Client: What surface of the target does this nanobody cover?

Consultant: The target is a DUF4258 domain-containing protein from Flavobacteriaceae, possibly just one domain of it. The nanobody covers a partly hydrophobic helical face and the loops beside it. All structures and binding outcomes here are computational predictions, presumably reasonable guesses but not measured results.

Client: Here are the sequences, each numbered sequentially rather than by an antibody scheme.

Target: MKYILNYKRSPHFEERLRARHIDPFLVSLCLGKGVAVPKRSQRVEFTLSKECIMNAIRQGYILAGDCLCITSLTVVTKRRMLITVFAKFGDTGIAN

Starting nanobody: QVQLVESGGGLVQAGGSLRLSCAASGSISSNYLMGWYRQAPGKQRELVATIDSGGSTYYADSVKGRFTISRDNAKNTVYLQMNSLKPEDTAVYYCRHGQYVGGEFYTYWGQGTQVTVSS

Backbone model:
């Protein structure tokens, strides 16, 4: 079974990851440190806040260039499958 | 608690090939993510490729079809086969490792290896 941190990757997730140029290390961070919110149909949304993203950059877990405009990152799972990933954007501020 | 040692960098003519290696040692989890990043002068460090412990890969668009990431679990080593090299591939290449220890996600960087592609 192939997956990131015990999750299987759906074809849709793979396309969104590439299309939105999201670093797989940021996905891994989100699954571990993101706030999990259960949804209907066995879905869970894991969300990294801007504050968590900024701390991860300061600690060297992710690259600042990938996160300059991101105010949150959400990874959507269903059971053990990664369904999709998306980011919310804000002003072009420094992620310090 | 993870140490990374990159090797295989050097000078090569455009169109040529290089193979980078990254040997990981220390307390290695069976559930990990490893990757290669690069930084050219005056540019931000960028993702090149990743591979997880299950063998799933990811490639940046600029290298897809030319670069192949692979692993040797017995040696805790990840490789980047770089073919059809272009001058724009000139950069310092960094290995990165990520894993969970005690519920915390940790990442580690190598010191980098220089790749120079001459026209």
């Amino acid at each position: 079974m192939k997956y990131i941190l015990n999750y299987k990757r759906s074809p849709h997730f793979e396309e969104r990851l590439r299309a939105r140029h999201i670093d797989p290390f940021l996905v891994s961070l989100c699954l571990g440190k993101g706030v999990a919110v259960p949804k209907r149909s066995q879905r869970v949304e894991f969300t990294l806040s801007k504050e968590c993203i900024m701390n991860a950059i300061r600690q060297g877990y992710i690259l600042a260039g990938d996160c300059l405009c991101i105010t949150s990152l959400t990874v959507v799972t269903k059971r053990r499958m990664l369904i999709t990933v998306f980011a919310k954007f804000g002003d072009t501020g420094i992620a310090n | 608690q993870v140490q990374l040692v990159e090797s295989g960098g050097g000078l090569v003519q455009a169109g040529g090939s290089l193979r980078l290696s990254c040997a990981a040692s220390g307390s290695i989890s069976s559930n990990y993510l490893m990757g290669w990043y690069r930084q050219a002068p005056g540019k931000q460090r960028e993702l090149v490729a990743t591979i997880d412990s299950g063998g799933s890969t990811y490639y940046a668009d600029s290298v897809k079809g030319r670069f192949t990431i692979s692993r040797d679990n017995a040696k805790n080593t990840v490789y980047l086969q770089m073919n059809s090299l272009k001058p724009e591939d000139t950069a310092v290449y960094y290995c990165r490792h990520g894993q969970y220890v005690g519920g915390e996600f940790y990442t580690y960087w190598g010191q980098g290896t220089q790749v120079t592609v001459s026209s």

How do they meet?

Consultant: The binder's Leu33, Tyr37, Thr50, Arg96, Phe105 and Thr107 surround the target's Phe25. Its CDR2 loop lies against the target's Arg9, Leu17, Arg18 and Pro24, while CDR3 reaches Ser28, Leu29 and Tyr61. Each variant is made from the best design so far and compared with it, and substitutions carry forward only if it takes that place.

Client: What happens with the binder's Gly35 to Leu in CDR1 and Gly98 to Ser in CDR3?

Consultant: That variant is far less likely to bind, by the model, which cannot place it confidently. Both glycines only graze the target's Phe25. Added side chains may crowd that ring or strain the binder's backbone.

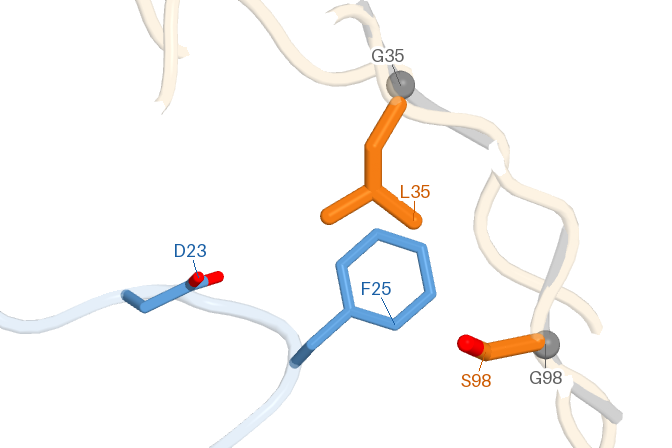
Gly35 to Leu and Gly98 to Ser, overlaid on the earlier pose near the target's Asp23 and Phe25, with old side chains gray, new ones orange and target residues blue. These views use one predicted model apiece and draw its polar contacts as dashes; the discussion ignores those that don't recur across predictions.

Client: And Ser56 to Asp in CDR2, with Gly98 to Tyr?

Consultant: It is predicted to bind much more weakly, with no reliable pose. Ser56 rests against the target's Arg9, so an acid looks reasonable there. Any benefit may be swamped by putting a large ring in place of a glycine beside the target's Phe25.

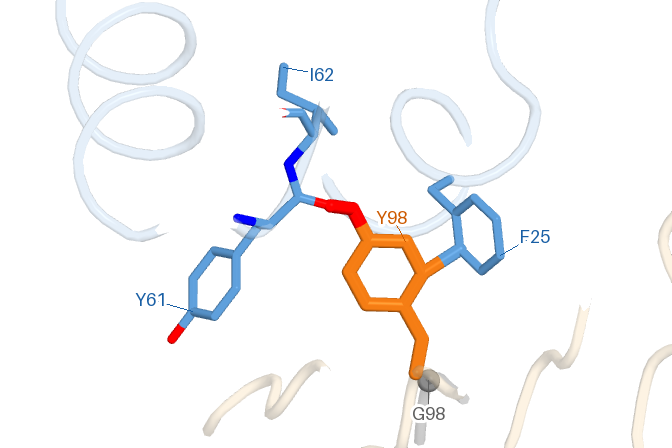
Gly98 to Tyr, with the target's Phe25, Tyr61 and Ile62.

Client: What about Ser56 to Ile and Tyr58 to Ser, both in CDR2?

Consultant: Weaker binding is predicted. Ile56 keeps the target's Arg9 and adds Tyr3. But where Tyr58 lies across the target's Leu17, Arg18 and Pro24, serine merely brushes Arg9 and Pro24. Losing that broad aromatic cover probably outweighs the gain.

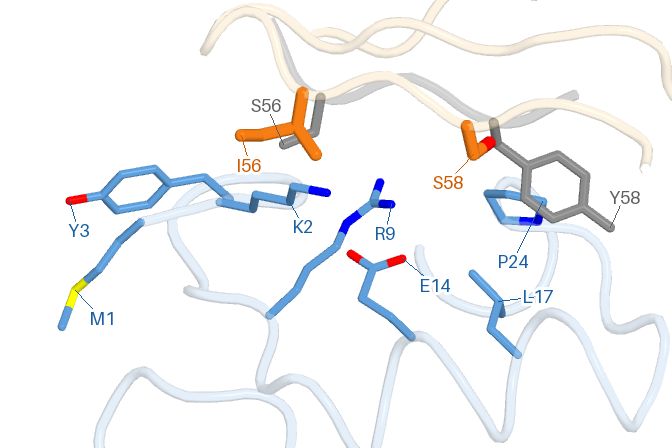
Tyr58 to Ser and Ser56 to Ile, with target residues including Tyr3, Arg9, Leu17 and Pro24.

Client: Within CDR3, how do Tyr100 to Phe and Tyr106 to Glu fare?

Consultant: Predicted binding is about the same, so neither is kept. Without the hydroxyl, Phe100 gives up hydrogen bonds to the target's backbone at Ser28 and Gly32, but packs against Tyr3, Leu5, Ser28 and Gly32. Position 106 loses only a faint touch on the target's Tyr61, and the binder's Thr107 slips off Phe25. The gains and losses may cancel.

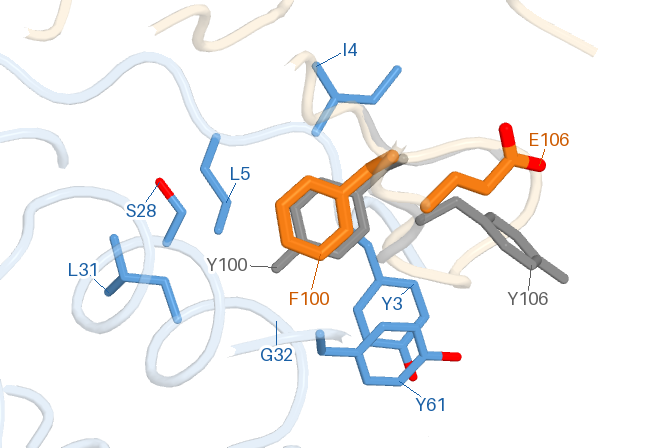
Tyr100 to Phe and Tyr106 to Glu, with target residues including Tyr3, Leu5, Ser28, Gly32 and Tyr61.

Client: Take Asp52 to Ser in CDR2 and Thr107 to Ser in CDR3.

Consultant: By the model, binding becomes far less likely, and no clear complex emerges. Asp52 just skims the target's Tyr3, Ile4 and Arg9, whereas Thr107 packs against Phe25 and Tyr61. Serine lacks threonine's methyl group, which may matter between those rings, though losing the acid near Arg9 could also contribute.

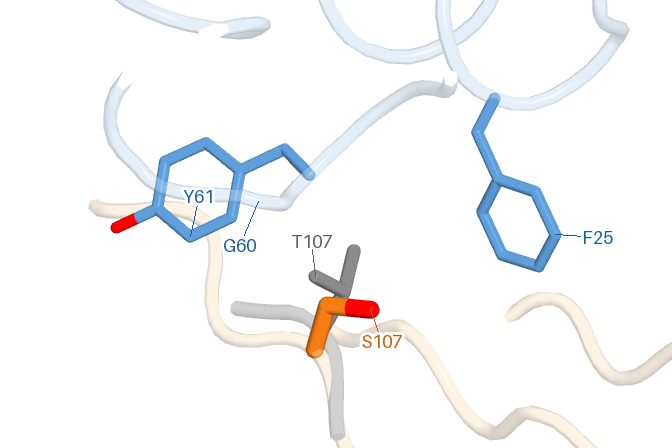
Thr107 to Ser, with the target's Phe25, Gly60 and Tyr61.

Client: Suppose Gly35 goes to Met and Phe105, in CDR3, to Leu?

Consultant: The variant is predicted to bind far more weakly, and its position is uncertain. Phe105 covers the target's Phe25, Ser28 and Leu29, and leucine, though hydrophobic, offers no flat ring. Methionine also adds bulk beside Phe25, so either could be responsible.

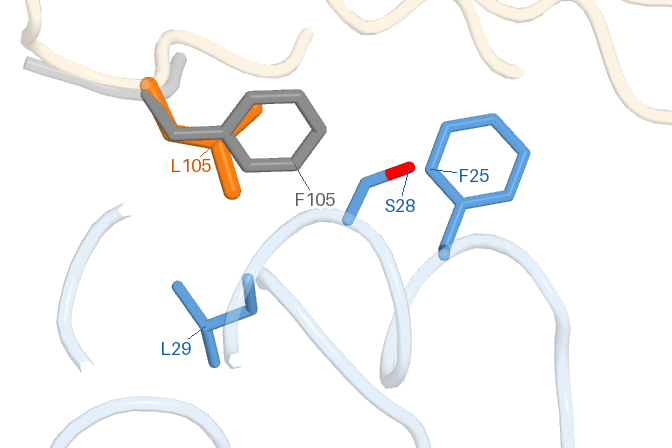
Phe105 to Leu, overlaid on the earlier pose with the target's Phe25, Ser28 and Leu29.

Client: What of Leu33 to Phe in CDR1, with Thr107 to Ile?

Consultant: The model makes this much less likely to bind and settles on no pose. Leu33 sits against the target's Pro24 and Phe25, and Thr107 against Phe25 and Tyr61. Enlarging both may overfill the space around Phe25.

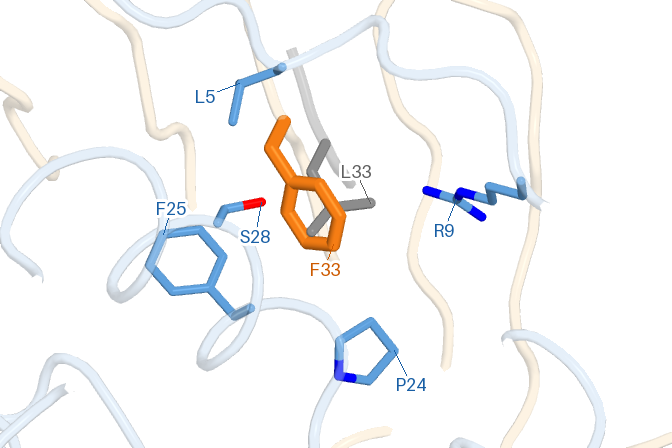
Leu33 to Phe, with target residues including Pro24, Phe25 and Ser28.

Client: And Leu33 to Thr with Phe105 to Met?

Consultant: Much weaker binding is expected, without a dependable structure. Threonine is shorter and more polar than the leucine on the target's Pro24 and Phe25, and flexible methionine replaces a rigid ring. Together they may leave Phe25 poorly enclosed.

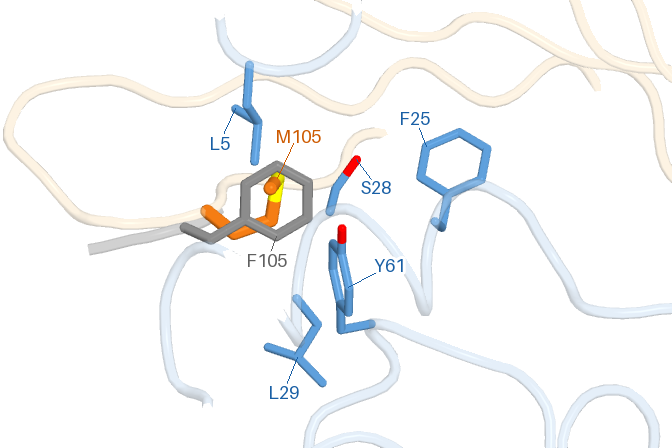
Phe105 to Met, with target residues including Phe25, Ser28 and Leu29.

Client: How about Leu33 to Phe with Tyr100 to Trp?

Consultant: This pair is far less likely to bind, by the model, and has no convincing placement. Tryptophan cannot copy Tyr100's hydroxyl bonds to the target's backbone and needs more room near Leu5 and Gly32. Phe33 may again crowd the target's Pro24 and Phe25.

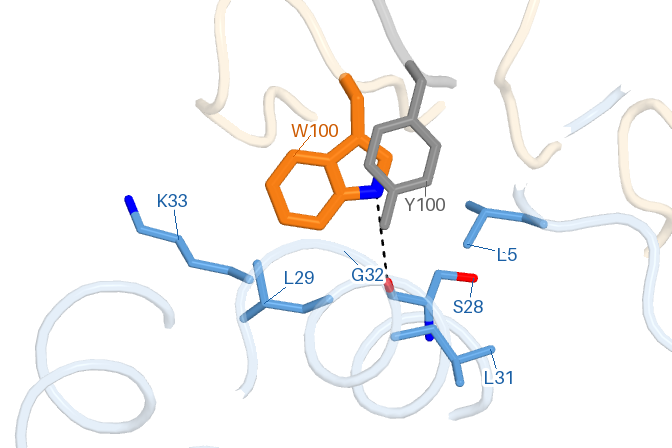
Tyr100 to Trp, with target residues including Leu5, Ser28 and Gly32.

Client: What does Tyr58 to Trp do alongside Thr107 to Ser?

Consultant: It is predicted to bind much more weakly, with the pose left unresolved. The larger ring may not fit tyrosine's place on the target's Leu17, Arg18 and Pro24. Ser107, which trims the side chain facing Phe25 and Tyr61, is again a suspect, but has no test by itself.

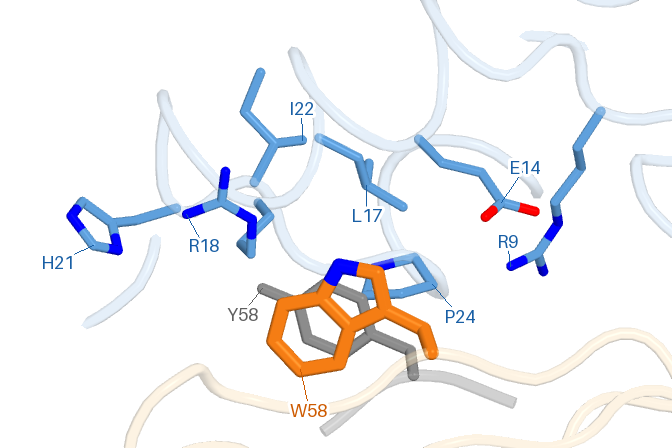
Tyr58 to Trp, with target residues including Leu17, Arg18 and Pro24.

Client: Consider Leu33 to Trp, with Gly54 to Gln in CDR2.

Consultant: Binding is far less likely, by the model, which finds no trustworthy arrangement. Gly54 hardly reaches the target's Met1, while Leu33 is already against Pro24 and Phe25. Tryptophan's bulk seems the likelier cause, although glutamine is not cleared.

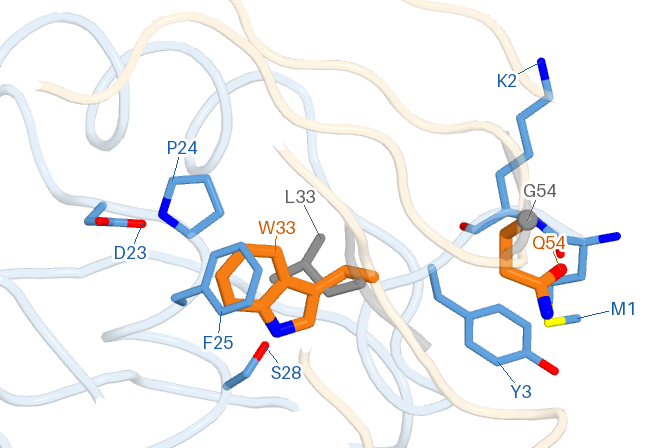
Leu33 to Trp and Gly54 to Gln, overlaid on the earlier pose with target residues including Met1, Pro24 and Phe25.

Client: And Gly54 to Leu with Ser56 to Tyr?

Consultant: This variant is predicted to bind much more tightly and becomes the best design so far. Leu54 packs against the target's Asn6 and Tyr7, which glycine does not reach. Tyr56 lies along Lys8 and Arg9 and hydrogen-bonds to Arg9's backbone. An aromatic ring suits the long carbon stems of lysine and arginine, and both substitutions probably help by covering more of this loop.

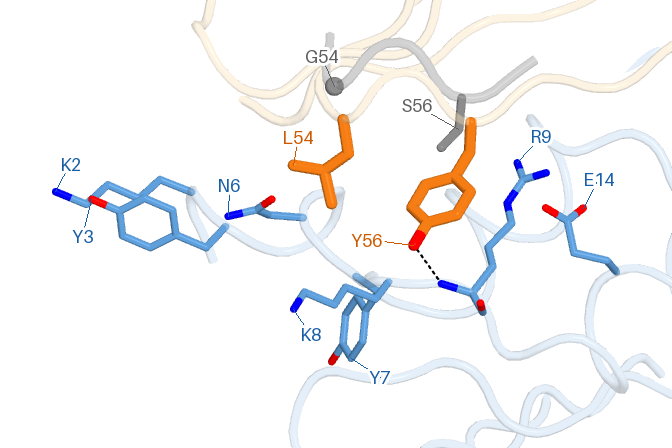
Ser56 to Tyr and Gly54 to Leu, with target residues including Asn6, Tyr7, Lys8 and Arg9.

Client: From there, what about Leu54 to Ile, with Glu104 to Asp in CDR3?

Consultant: The prediction is for weaker binding. Ile54 keeps the target's Asn6 but loses Tyr7, while Asp104 preserves the salt bridge to Lys33. The binder's Tyr100 also loses a hydrogen bond to the backbone of the target's Leu29. Leucine, branching farther from the backbone, may reach the loop better.

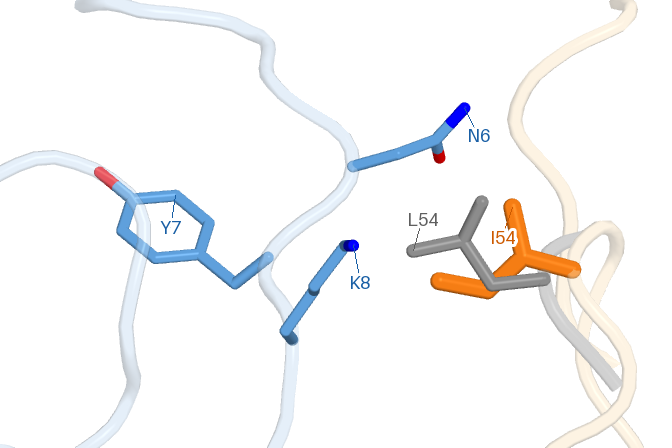
Leu54 to Ile, with the target's Asn6, Tyr7 and Lys8.

Client: How do Arg96 to Thr and Gly98 to Arg fare in CDR3?

Consultant: By the model, the variant is much less likely to bind and cannot be positioned with confidence. Arg96 packs against the target's Phe25 and hydrogen-bonds to Tyr61's backbone, and threonine is probably too short to do both. Arginine at 98 may have no room near the target's Leu5 and Phe25.

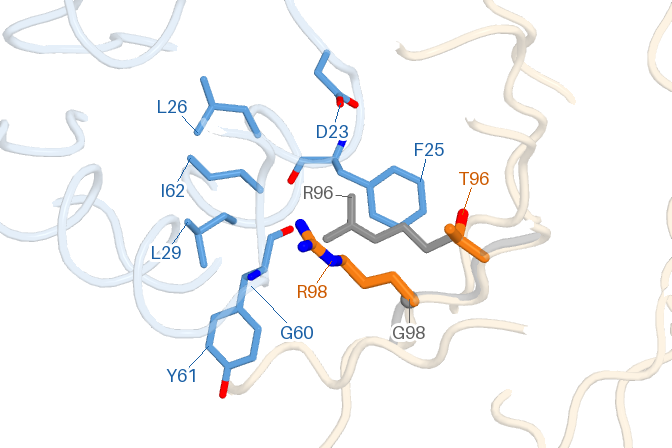
Gly98 to Arg and Arg96 to Thr, overlaid on the earlier pose with target residues including Phe25, Gly60 and Tyr61.

Client: And Gly98 to Thr with Gly102 to Arg, in the same loop?

Consultant: Far weaker binding is predicted, with no firm pose. These glycines make only glancing contact, Gly98 with the target's Leu5 and Phe25, and Gly102 with Met1. Small and large replacements at 98 now share this outcome, suggesting a need for glycine's size or flexibility, though each comes with another substitution.

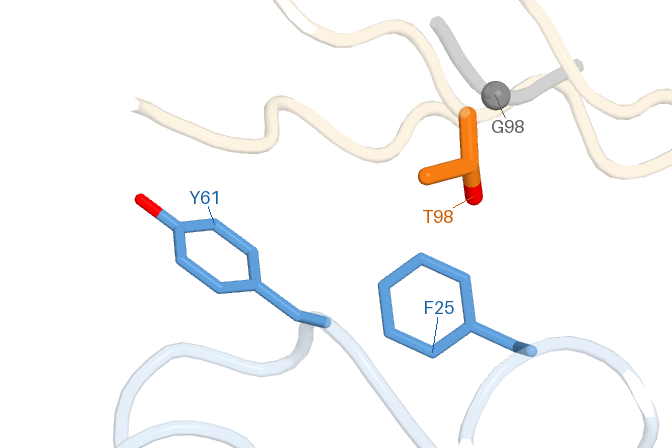
Gly98 to Thr, with the target's Phe25 and Tyr61.

Client: Take Gly35 to Met with Thr50 to Ile, at the start of CDR2.

Consultant: That is much less likely to bind, by the model, and the docking is unclear. Thr50 already meets the target's Pro24 and Phe25, and Gly35 lies just beside Phe25. Extra bulk may block the space that ring occupies.

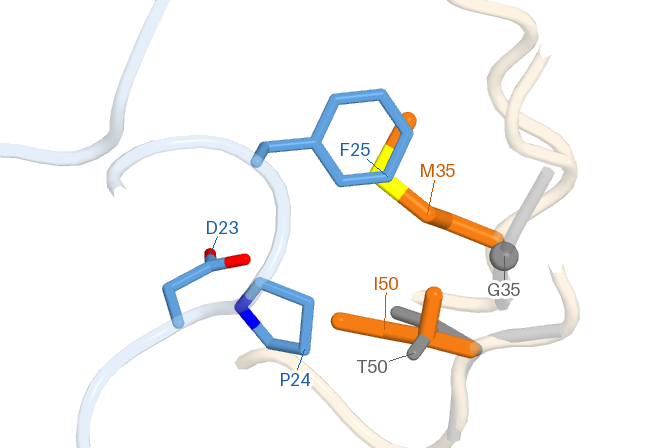
Thr50 to Ile and Gly35 to Met, overlaid on the earlier pose with the target's Asp23, Pro24 and Phe25.

Client: What about Leu33 to Ile and Met34 to Thr, both in CDR1?

Consultant: Tighter binding is predicted, making this the best design so far. Ile33 holds the same target residues as leucine, Pro24 and Phe25, and position 34 still only grazes Phe25, so direct contacts don't explain it. The binder's Asn31 gains hydrogen bonds to the target's backbone at Ile4 and Leu5 and packs against Asn6, while Tyr100 loses its hold on Leu29 and Gly32. The new side chains may reshape CDR1 slightly.

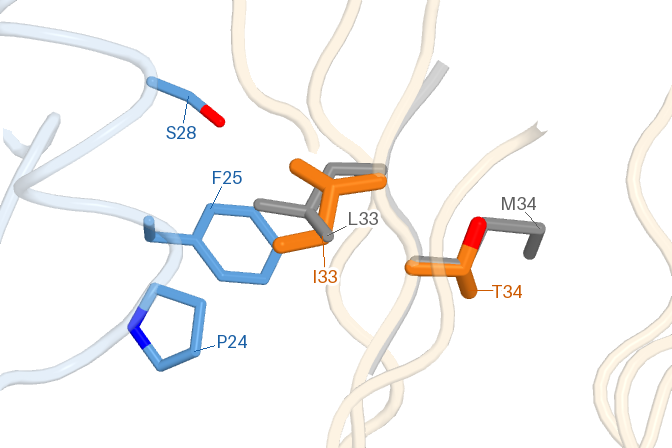
Leu33 to Ile and Met34 to Thr, with the target's Pro24, Phe25 and Ser28.

Client: And Glu104 to Leu with Tyr106 to Phe?

Consultant: It is predicted to bind more weakly. Leucine cannot form Glu104's salt bridge to the target's Lys33, and Phe106 adds only a light touch on Tyr61. The binder's Thr107 gains a hydrogen bond to the target's Gly60 backbone, but Asn31 loses its bond to Leu5 and Arg96 its packing on Tyr61. The cost may be spread across these shifts.

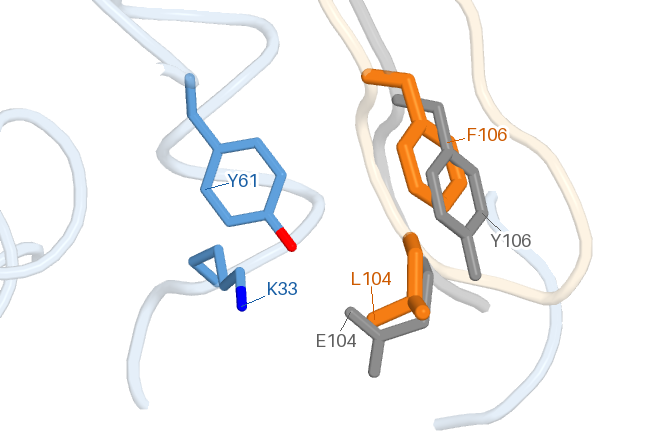
Glu104 to Leu and Tyr106 to Phe, with the target's Lys33 and Tyr61.

Client: How does Tyr100 to Phe do with Tyr106 to Ser?

Consultant: This is predicted to bind more tightly and becomes the best design so far. Phe100 keeps its packing on the target's Ile4 and Ser28 without the hydrogen bond, and position 106 has no lasting contact before or after. The binder's Tyr37, Phe105 and Thr107 gain packing on the target's Ile62, Tyr61 and Phe25 respectively, although the salt bridge to Lys33 disappears. CDR3 may settle better, but neither substitution alone can be credited.

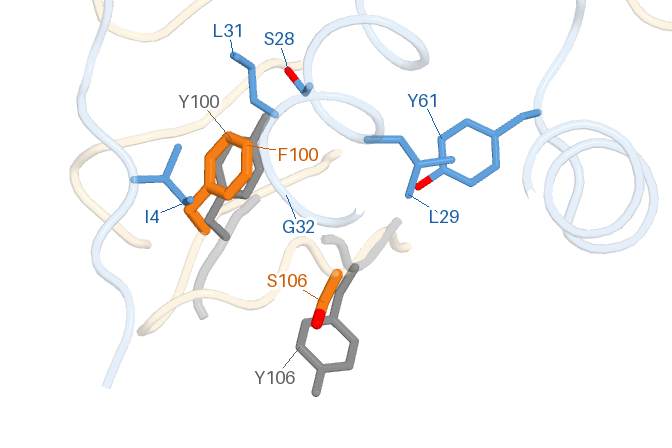
Tyr100 to Phe and Tyr106 to Ser, with target residues including Ile4, Ser28 and Tyr61.

Client: Which design is best overall?

Consultant: That one, carrying Leu33 to Ile, Met34 to Thr, Gly54 to Leu, Ser56 to Tyr, Tyr100 to Phe and Tyr106 to Ser. It is predicted to bind far more tightly than the start, with a confidently modelled interface.

Final nanobody: QVQLVESGGGLVQAGGSLRLSCAASGSISSNYITGWYRQAPGKQRELVATIDSLGYTYYADSVKGRFTISRDNAKNTVYLQMNSLKPEDTAVYYCRHGQFVGGEFSTYWGQGTQVTVSS

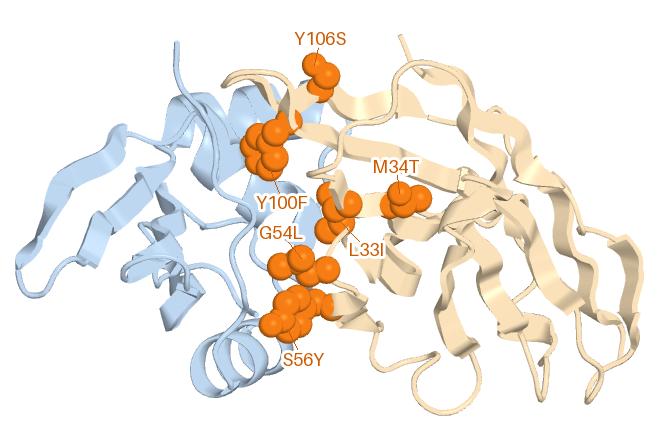
The whole final complex, target pale blue and binder pale orange, with side chains that differ from the start as orange spheres.

Client: So what does this target want from a binder?

Consultant: The predictions favor a close fit around the target's Pro24, Phe25 and Tyr61. On the binder, that means a medium-sized aliphatic residue at 33, threonines at 50 and 107, aromatic Tyr37 and Phe105, long Arg96, and glycines at 35 and 98.

They also favor covering the target's loop from Ile4 to Arg9, with Asn31 for hydrogen bonds and Leu54 and Tyr56 for packing, while Tyr58 spans the target's Leu17, Arg18 and Pro24. Position 100 can be phenylalanine, and neither its hydrogen bonds nor the salt bridge to the target's Lys33 appears essential.

Since all substitutions come in pairs, the cautions are inferences: avoid aromatic rings at 33, side chains at 35 or 98, shrinking 58 or 96, and losing the ring at 105. The predictions favor adding bulk along the target's loop while preserving the space around Phe25.